Researcher: The target is ribonuclease VapC from Candidatus Gottesmanbacteria.

Target sequence: MFVDTNIFVDFLRGRDDAVSFFESHQTAVKTSVIVELELIDGLKSKRDIAVLQKHLFGLFDITIIQINDEISAKAESIFKDYRHSHGISINDSLIAATAISIGEPLITHNKKHFSFIRGFQSVNPY

Starting nanobody, numbered sequentially: EVQLVESGGGVVQPGGSLRLSCVASRITYRLKLVAWYRQTPGNQRDWLATIFIEGLTFYADSVKGRFTVSRDNAKNTVYLQMNSLRPEDTALYYCRDFSRGYWGQGTLVTVSS

In silico complex, binder last:
């Protein structure tokens, strides 16, 4: 299950559907390093980063997918194809490229932010 | 089997304060990632606050500045300090452990107008 930032935010805010999602998919959750960095951007200190890494990502044994050459090249292509027509962001291009590279749909609230991308699937888990 | 146990509920006048406590029914079960919720009859449970074992906290906008979540790790206890209570804070208050999904049975808070 490849998961976007807004699902983690819902979990941290105690939304029942999000908490149930993580409980039901123990050890099966993957995410992008970009999503990890987006969550970190909302924190106030290095200590808070360590807490998040140990007690959210560690708690559910979440796999963090790094950006490699394949993902980088795919993200470049996606951004060039859709930036001016659909306003896709750099981060969303990298997240979508990662989902395509690992062959998994993106779990997200924001299906419309990605729906125009050819060869890509997204699912709203709620 | 582990259950969470809330305590500290009661009847209080508007403007008053209460401190709720959350413990595990087994002394060997360590609370790690805990959240507080409240529920009024016929409504969905509302999330209030989340606390990590090292003290990182998050709050719902509706209670920010009035409620404080805290913990004493030596006592394996999570607290919710509720100040400036209002009649609309009347509810059944729950804690939940996110590690294993355990809930408490709730403690009733009544703020009489």
């Amino acid at each position: 299950m490849f998961v976007d930032t807004n699902i983690f935010v819902d979990f941290l805010r105690g939304r029942d559907d999000a908490v149930s999602f993580f409980e039901s998919h123990q050890t099966a959750v993957k995410t992008s390093v970009i999503v990890e960095l987006e969550l970190i951007d909302g924190l106030k200190s290095k200590r808070d980063i360590a807490v998040l890494q140990k007690h959210l990502f560690g708690l559910f044994d979440i796999t963090i997918i790094q950006i490699n050459d394949e993902i980088s090249a795919k993200a470049e292509s996606i951004f060039k194809d859709y930036r001016h027509s659909h306003g896709i962001s750099i981060n969303d291009s990298l997240i979508a490229a990662t989902a395509i590279s690992i062959g998994e749909p993106l779990i997200t609230h924001n299906k419309k932010h990605f729906s125009f991308i050819r060869g890509f699937q997204s699912v709203n888990p709620y | 089997e582990v259950q969470l146990v809330e305590s500290g509920g009661g009847v209080v006048q508007p403007g008053g304060s209460l401190r709720l406590s959350c413990v595990a029914s087994r002394i060997t079960y360590r609370l790690k990632l805990v959240a507080w919720y409240r529920q009024t009859p016929g409504n969905q449970r509302d999330w209030l606050a989340t606390i990590f074992i090292e003290g990182l906290t998050f709050y719902a906008d509706s209670v920010k500045g009035r409620f404080t979540v805290s913990r004493d790790n030596a006592k394996n206890t999570v607290y919710l300090q509720m100040n400036s209570l209002r009649p609309e804070d009347t509810a059944l208050y729950y804690c939940r452990d996110f590690s294993r999904g355990y809930w408490g049975q709730g403690t009733l808070v009544t703020v009489s107008s």

Modeller: Structures and effects on binding are all computed predictions of the interface, not measurements.

Researcher: If I53K in the binder's CDR2 is the only change, does binding stay the same?

Modeller: Yes, predicted binding is about the same. Neither version settles into a reliable position on the target, so there are no contacts to interpret. The starting design remains the parent.

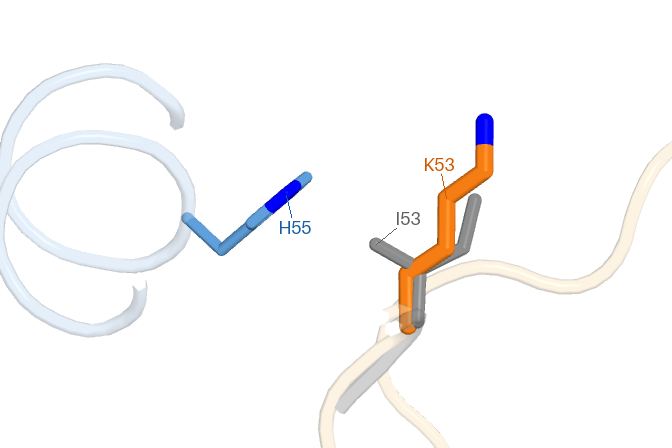
I53K beside target H55, with the old side chain gray, the new one orange and target residues blue. The close-ups each come from a single predicted structure, whose polar contacts are dashed; only those that persist from model to model count as bonds in the text.

Researcher: Does F58W, also in CDR2, loosen the binder's hold?

Modeller: Yes, the modelled hold weakens. Tryptophan is a bulkier aromatic, but the placement is too uncertain to blame crowding.

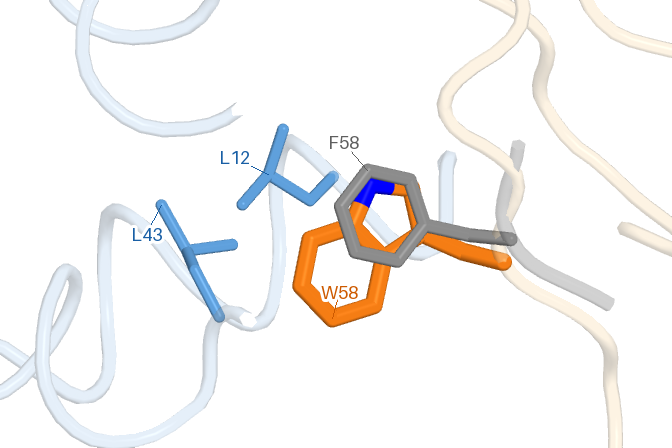
F58W with target L12 and L43.

Researcher: Is F58L worth keeping?

Modeller: No, predicted binding declines, again with no dependable pose. Both a larger and a smaller hydrophobic residue do worse, which hints that phenylalanine suits this position.

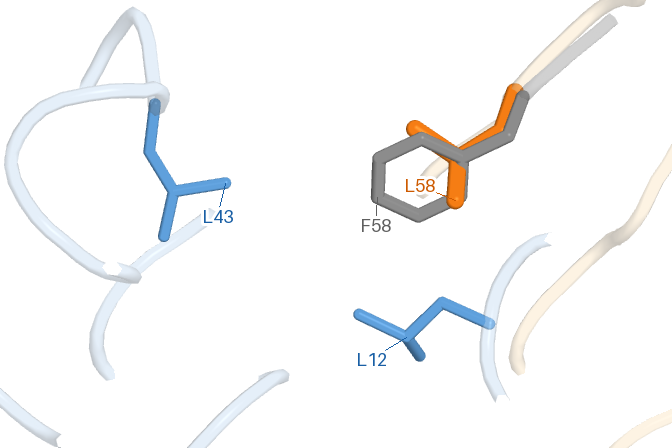
F58L with target L12 and L43.

Researcher: With only E54Y changed in CDR2, is binding the same?

Modeller: No, it is predicted to decrease. An acid gives way to a neutral aromatic ring, but the binding geometry remains unresolved and offers no explanation.

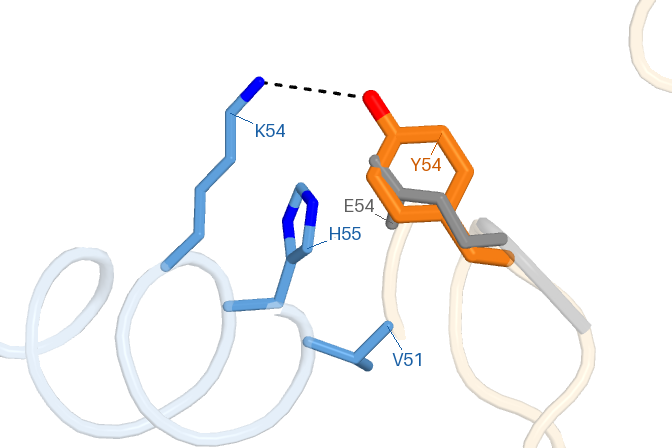
E54Y with target V51, K54 and H55.

Researcher: Does S99T in CDR3 reduce the hold?

Modeller: No, the predicted hold becomes much firmer, and this mutant becomes the parent. A credible pose appears, with the backbone of binder T99 hydrogen-bonding to target Q26. Serine could make that bond too, so it doesn't explain the gain. Threonine's branched side chain may restrict the loop to a useful shape.

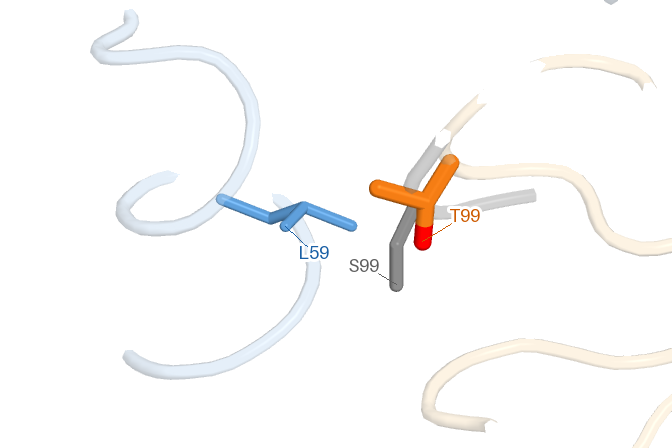
S99T with target L59.

Researcher: Would the neighbouring substitution F98L be worth adopting?

Modeller: Yes, predicted binding improves greatly, making this the new parent. The phenylalanine lies against target F11, G14 and V19, and leucine keeps only F11 and G14. Binder W47 also leaves target G14, and hydrogen bonds disappear from binder E54 to target H55 and from binder T99 to target Q26. These losses don't account for an improvement, though a smaller side chain may let the binder seat more comfortably.

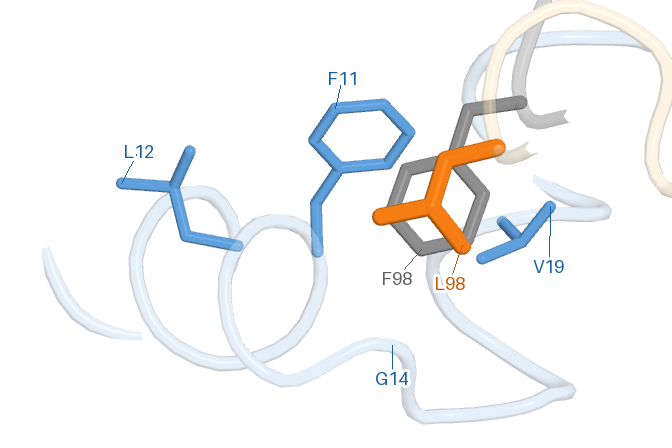
F98L with target F11, L12, G14 and V19.

Researcher: If E54W is the only difference from that parent, does binding hold steady?

Modeller: No, computed binding falls. The glutamate rests against target V51 and H55 and has a backbone-mediated hydrogen bond with target R47. Tryptophan keeps that bond and the H55 packing, and adds a hydrogen bond to H55, but loses V51. Since tyrosine also does worse here, an acid may suit this basic stretch of the target better than a large ring.

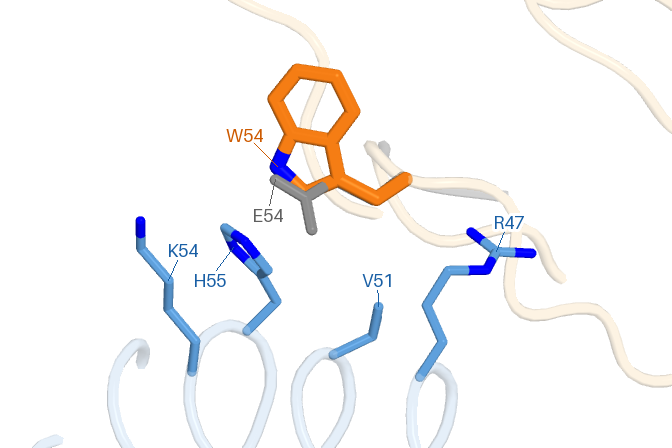
E54W with target R47, V51, K54 and H55.

Researcher: Does F52Y in CDR2 weaken the grip?

Modeller: Yes, the predicted grip is far weaker. The phenylalanine nestles among target L12, V51, H55 and L56, whereas the mutant has no trustworthy pose. This mostly nonpolar site probably lacks either room or a partner for the added hydroxyl.

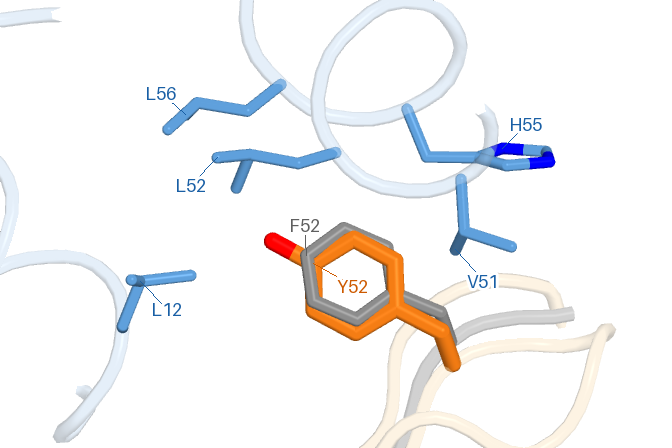
F52Y with target L12, V51, L52, H55 and L56.

Researcher: Is R96H, in CDR3, one to keep?

Modeller: No, modelled binding declines sharply. The arginine forms a salt bridge with target D16 and leans on target V19. Histidine retains only the V19 contact, and is likely too short and too seldom charged to pair with the aspartate.

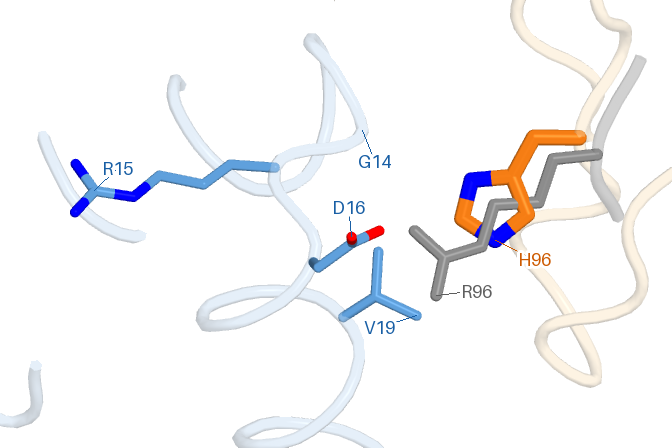
R96H with target G14, R15, D16 and V19.

Researcher: Would R96Y alone leave binding unchanged?

Modeller: No, the prediction is a large decrease, and the binder can no longer be placed with confidence. Tyrosine reaches farther than histidine but is neutral, which again points to the charge pairing with target D16.

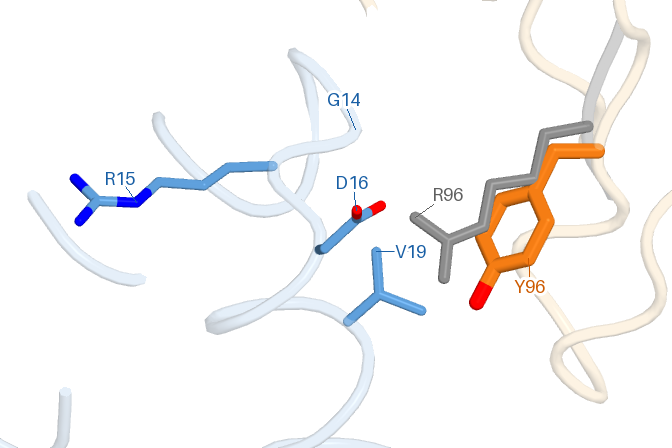
R96Y with target G14, R15, D16 and V19.

Researcher: Does I53N lessen the hold?

Modeller: Yes, the computed hold is reduced. Both isoleucine and asparagine touch target H55, so the contacts leave the cause open. Asparagine may offer less nonpolar surface to that ring, though the earlier tie with lysine, in an uncertain pose, cautions against a firm rule.

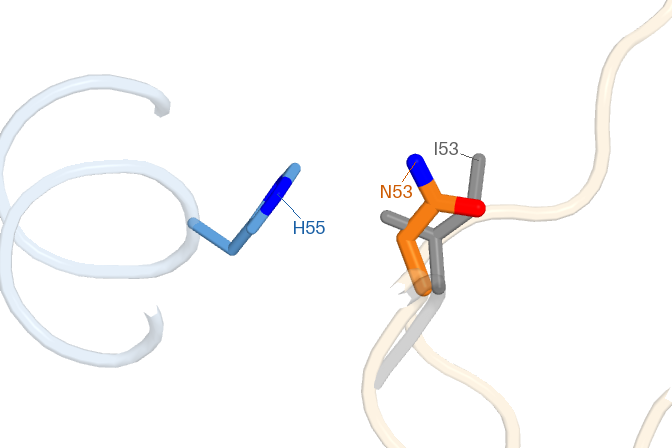
I53N with target H55.

Researcher: Is L33I in CDR1 worth carrying forward?

Modeller: Yes, predicted binding improves, and this mutant becomes the parent. Leucine meets target F11, while isoleucine reaches both F11 and L59. Elsewhere, binder E54 gains a salt bridge to target K54, and binder L56 loses touch with target L43. Branching closer to the backbone plausibly fits this hydrophobic patch better.

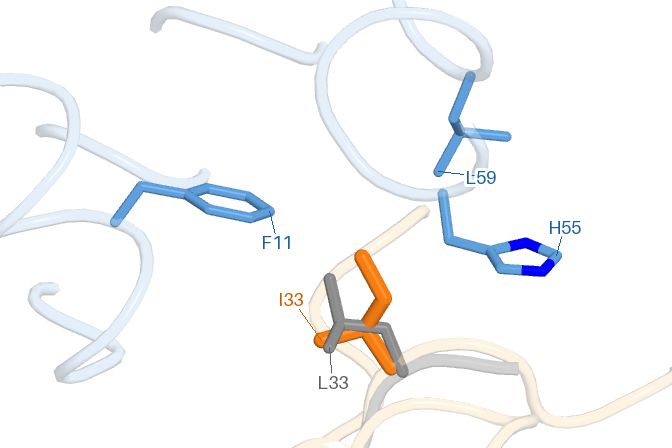
L33I with target F11, H55 and L59.

Researcher: If R96Y is made in this new parent, does binding stay the same?

Modeller: No, predicted binding drops steeply, although this time there is a pose to read. Arginine lies along target D16 and V19 and forms its salt bridge. Tyrosine lies against G14 and V19 and makes a hydrogen bond to D16 instead.

Binder Y37 gains a hydrogen bond to the backbone of target R13, binder W103 gains one to target D16, and binder L98 reaches target L12. Meanwhile, binder F52 loses target L56. The new contacts apparently cannot make up for the missing ion pair and the disturbed hydrophobic fit.

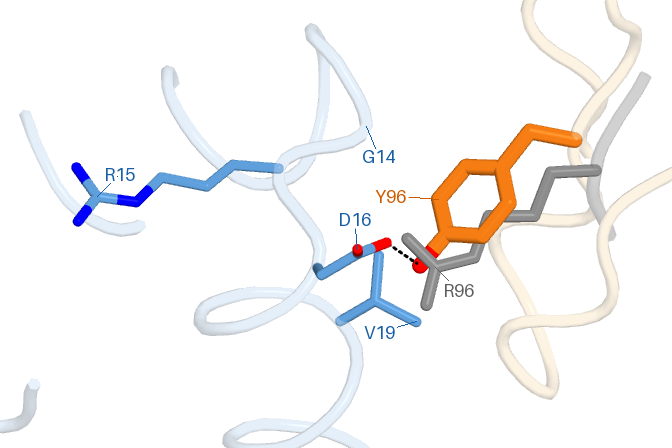
R96Y with target G14, R15, D16 and V19.

Researcher: Does F52A loosen the hold?

Modeller: Yes, the modelled hold is much weaker. Where phenylalanine meets target L12, V51, H55 and L56, alanine only grazes V51. Binder K32 comes up against target L59, but that seems little compensation for an emptied site. Together with F52Y, this suggests a need for a large, wholly nonpolar side chain.

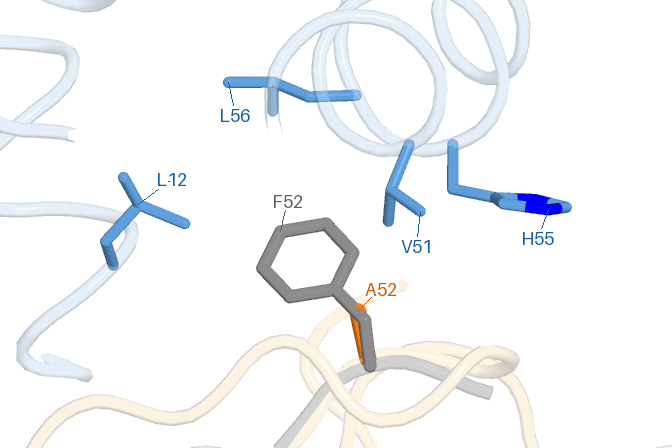
F52A with target L12, V51, H55 and L56.

Researcher: Would G101W in CDR3 be worth keeping?

Modeller: No, predicted binding falls a long way. Glycine just brushes target V19, while tryptophan presses against V19 and S20, so the added contact doesn't explain the result. The loop may need glycine's flexibility, or the ring may be too bulky to sit comfortably.

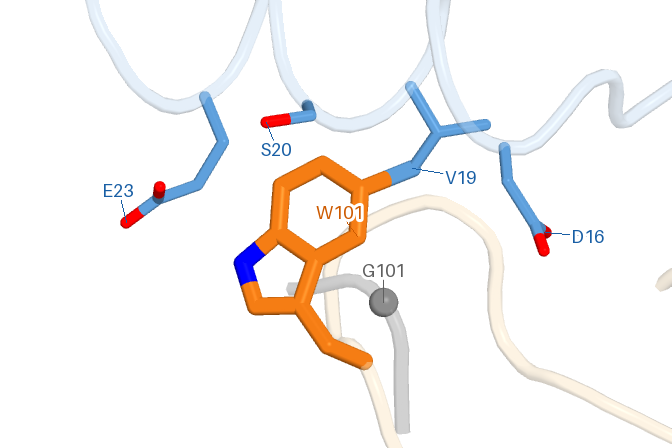
G101W with target D16, V19, S20 and E23.

Researcher: With K32V in CDR1 as the sole difference, does binding remain the same?

Modeller: Yes, it is predicted to be about the same, so the parent stays. Lysine skims target L59, whereas valine rests on target H55. Binder L56 regains target L43, and the salt bridge from binder E54 to target K54 disappears. These shifts may offset one another, or each may matter little.

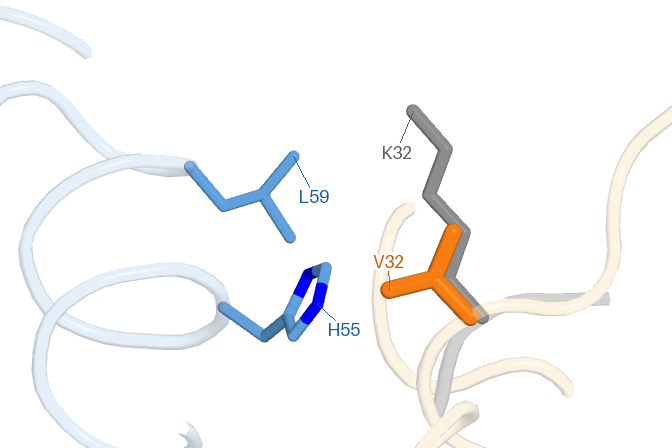
K32V with target H55 and L59.

Researcher: Which design comes out best overall?

Modeller: The one carrying S99T, F98L and L33I. Its interface is modelled with confidence, and it is predicted to bind far better than the start.

Final sequence: EVQLVESGGGVVQPGGSLRLSCVASRITYRLKIVAWYRQTPGNQRDWLATIFIEGLTFYADSVKGRFTVSRDNAKNTVYLQMNSLRPEDTALYYCRDLTRGYWGQGTLVTVSS

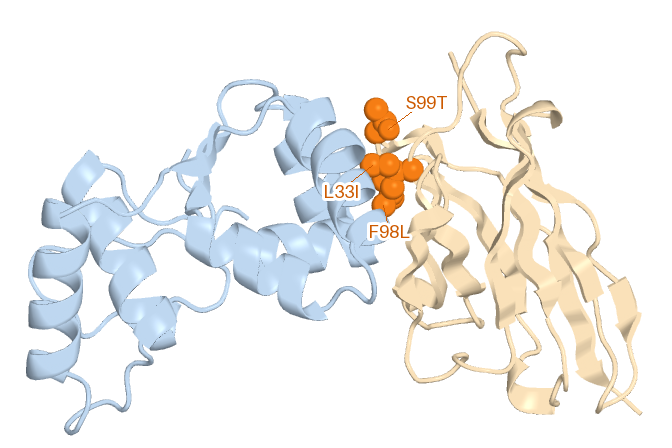
The final complex, with the target pale blue, the binder pale orange and side chains that differ from the start as orange spheres.

Researcher: What does this target want from a binder?

Modeller: The predictions favor closely fitted hydrophobic side chains with matching charges around them. Binder F52 fills the site formed by target L12, V51, H55 and L56, and binder R96 pairs with target D16. Every replacement tried at either position is heavily penalized.

Around target F11, the preference is for aliphatic residues, with binder I33 also reaching target L59 and binder L98 reaching target G14. Binder F58 covers target L12 and L43, binder I53 rests on target H55, and binder E54 engages target R47, V51, K54 and H55. Threonine is favored at binder position 99, perhaps for loop shape.

Other contacts are untested by substitution. Binder Y37 and T50 hydrogen-bond to the target backbone at G14 and L12 respectively, and binder W47 lies against target R13. Binder L56 sits on target D48, V51 and L52, and binder R100 forms a salt bridge with target E23.

On the binder, the predictions argue against shrinking F52 or giving it a hydroxyl, removing the charge of R96, putting asparagine at 53, or placing large aromatics at 54 or 101. They favor a good fit over simply adding contacts.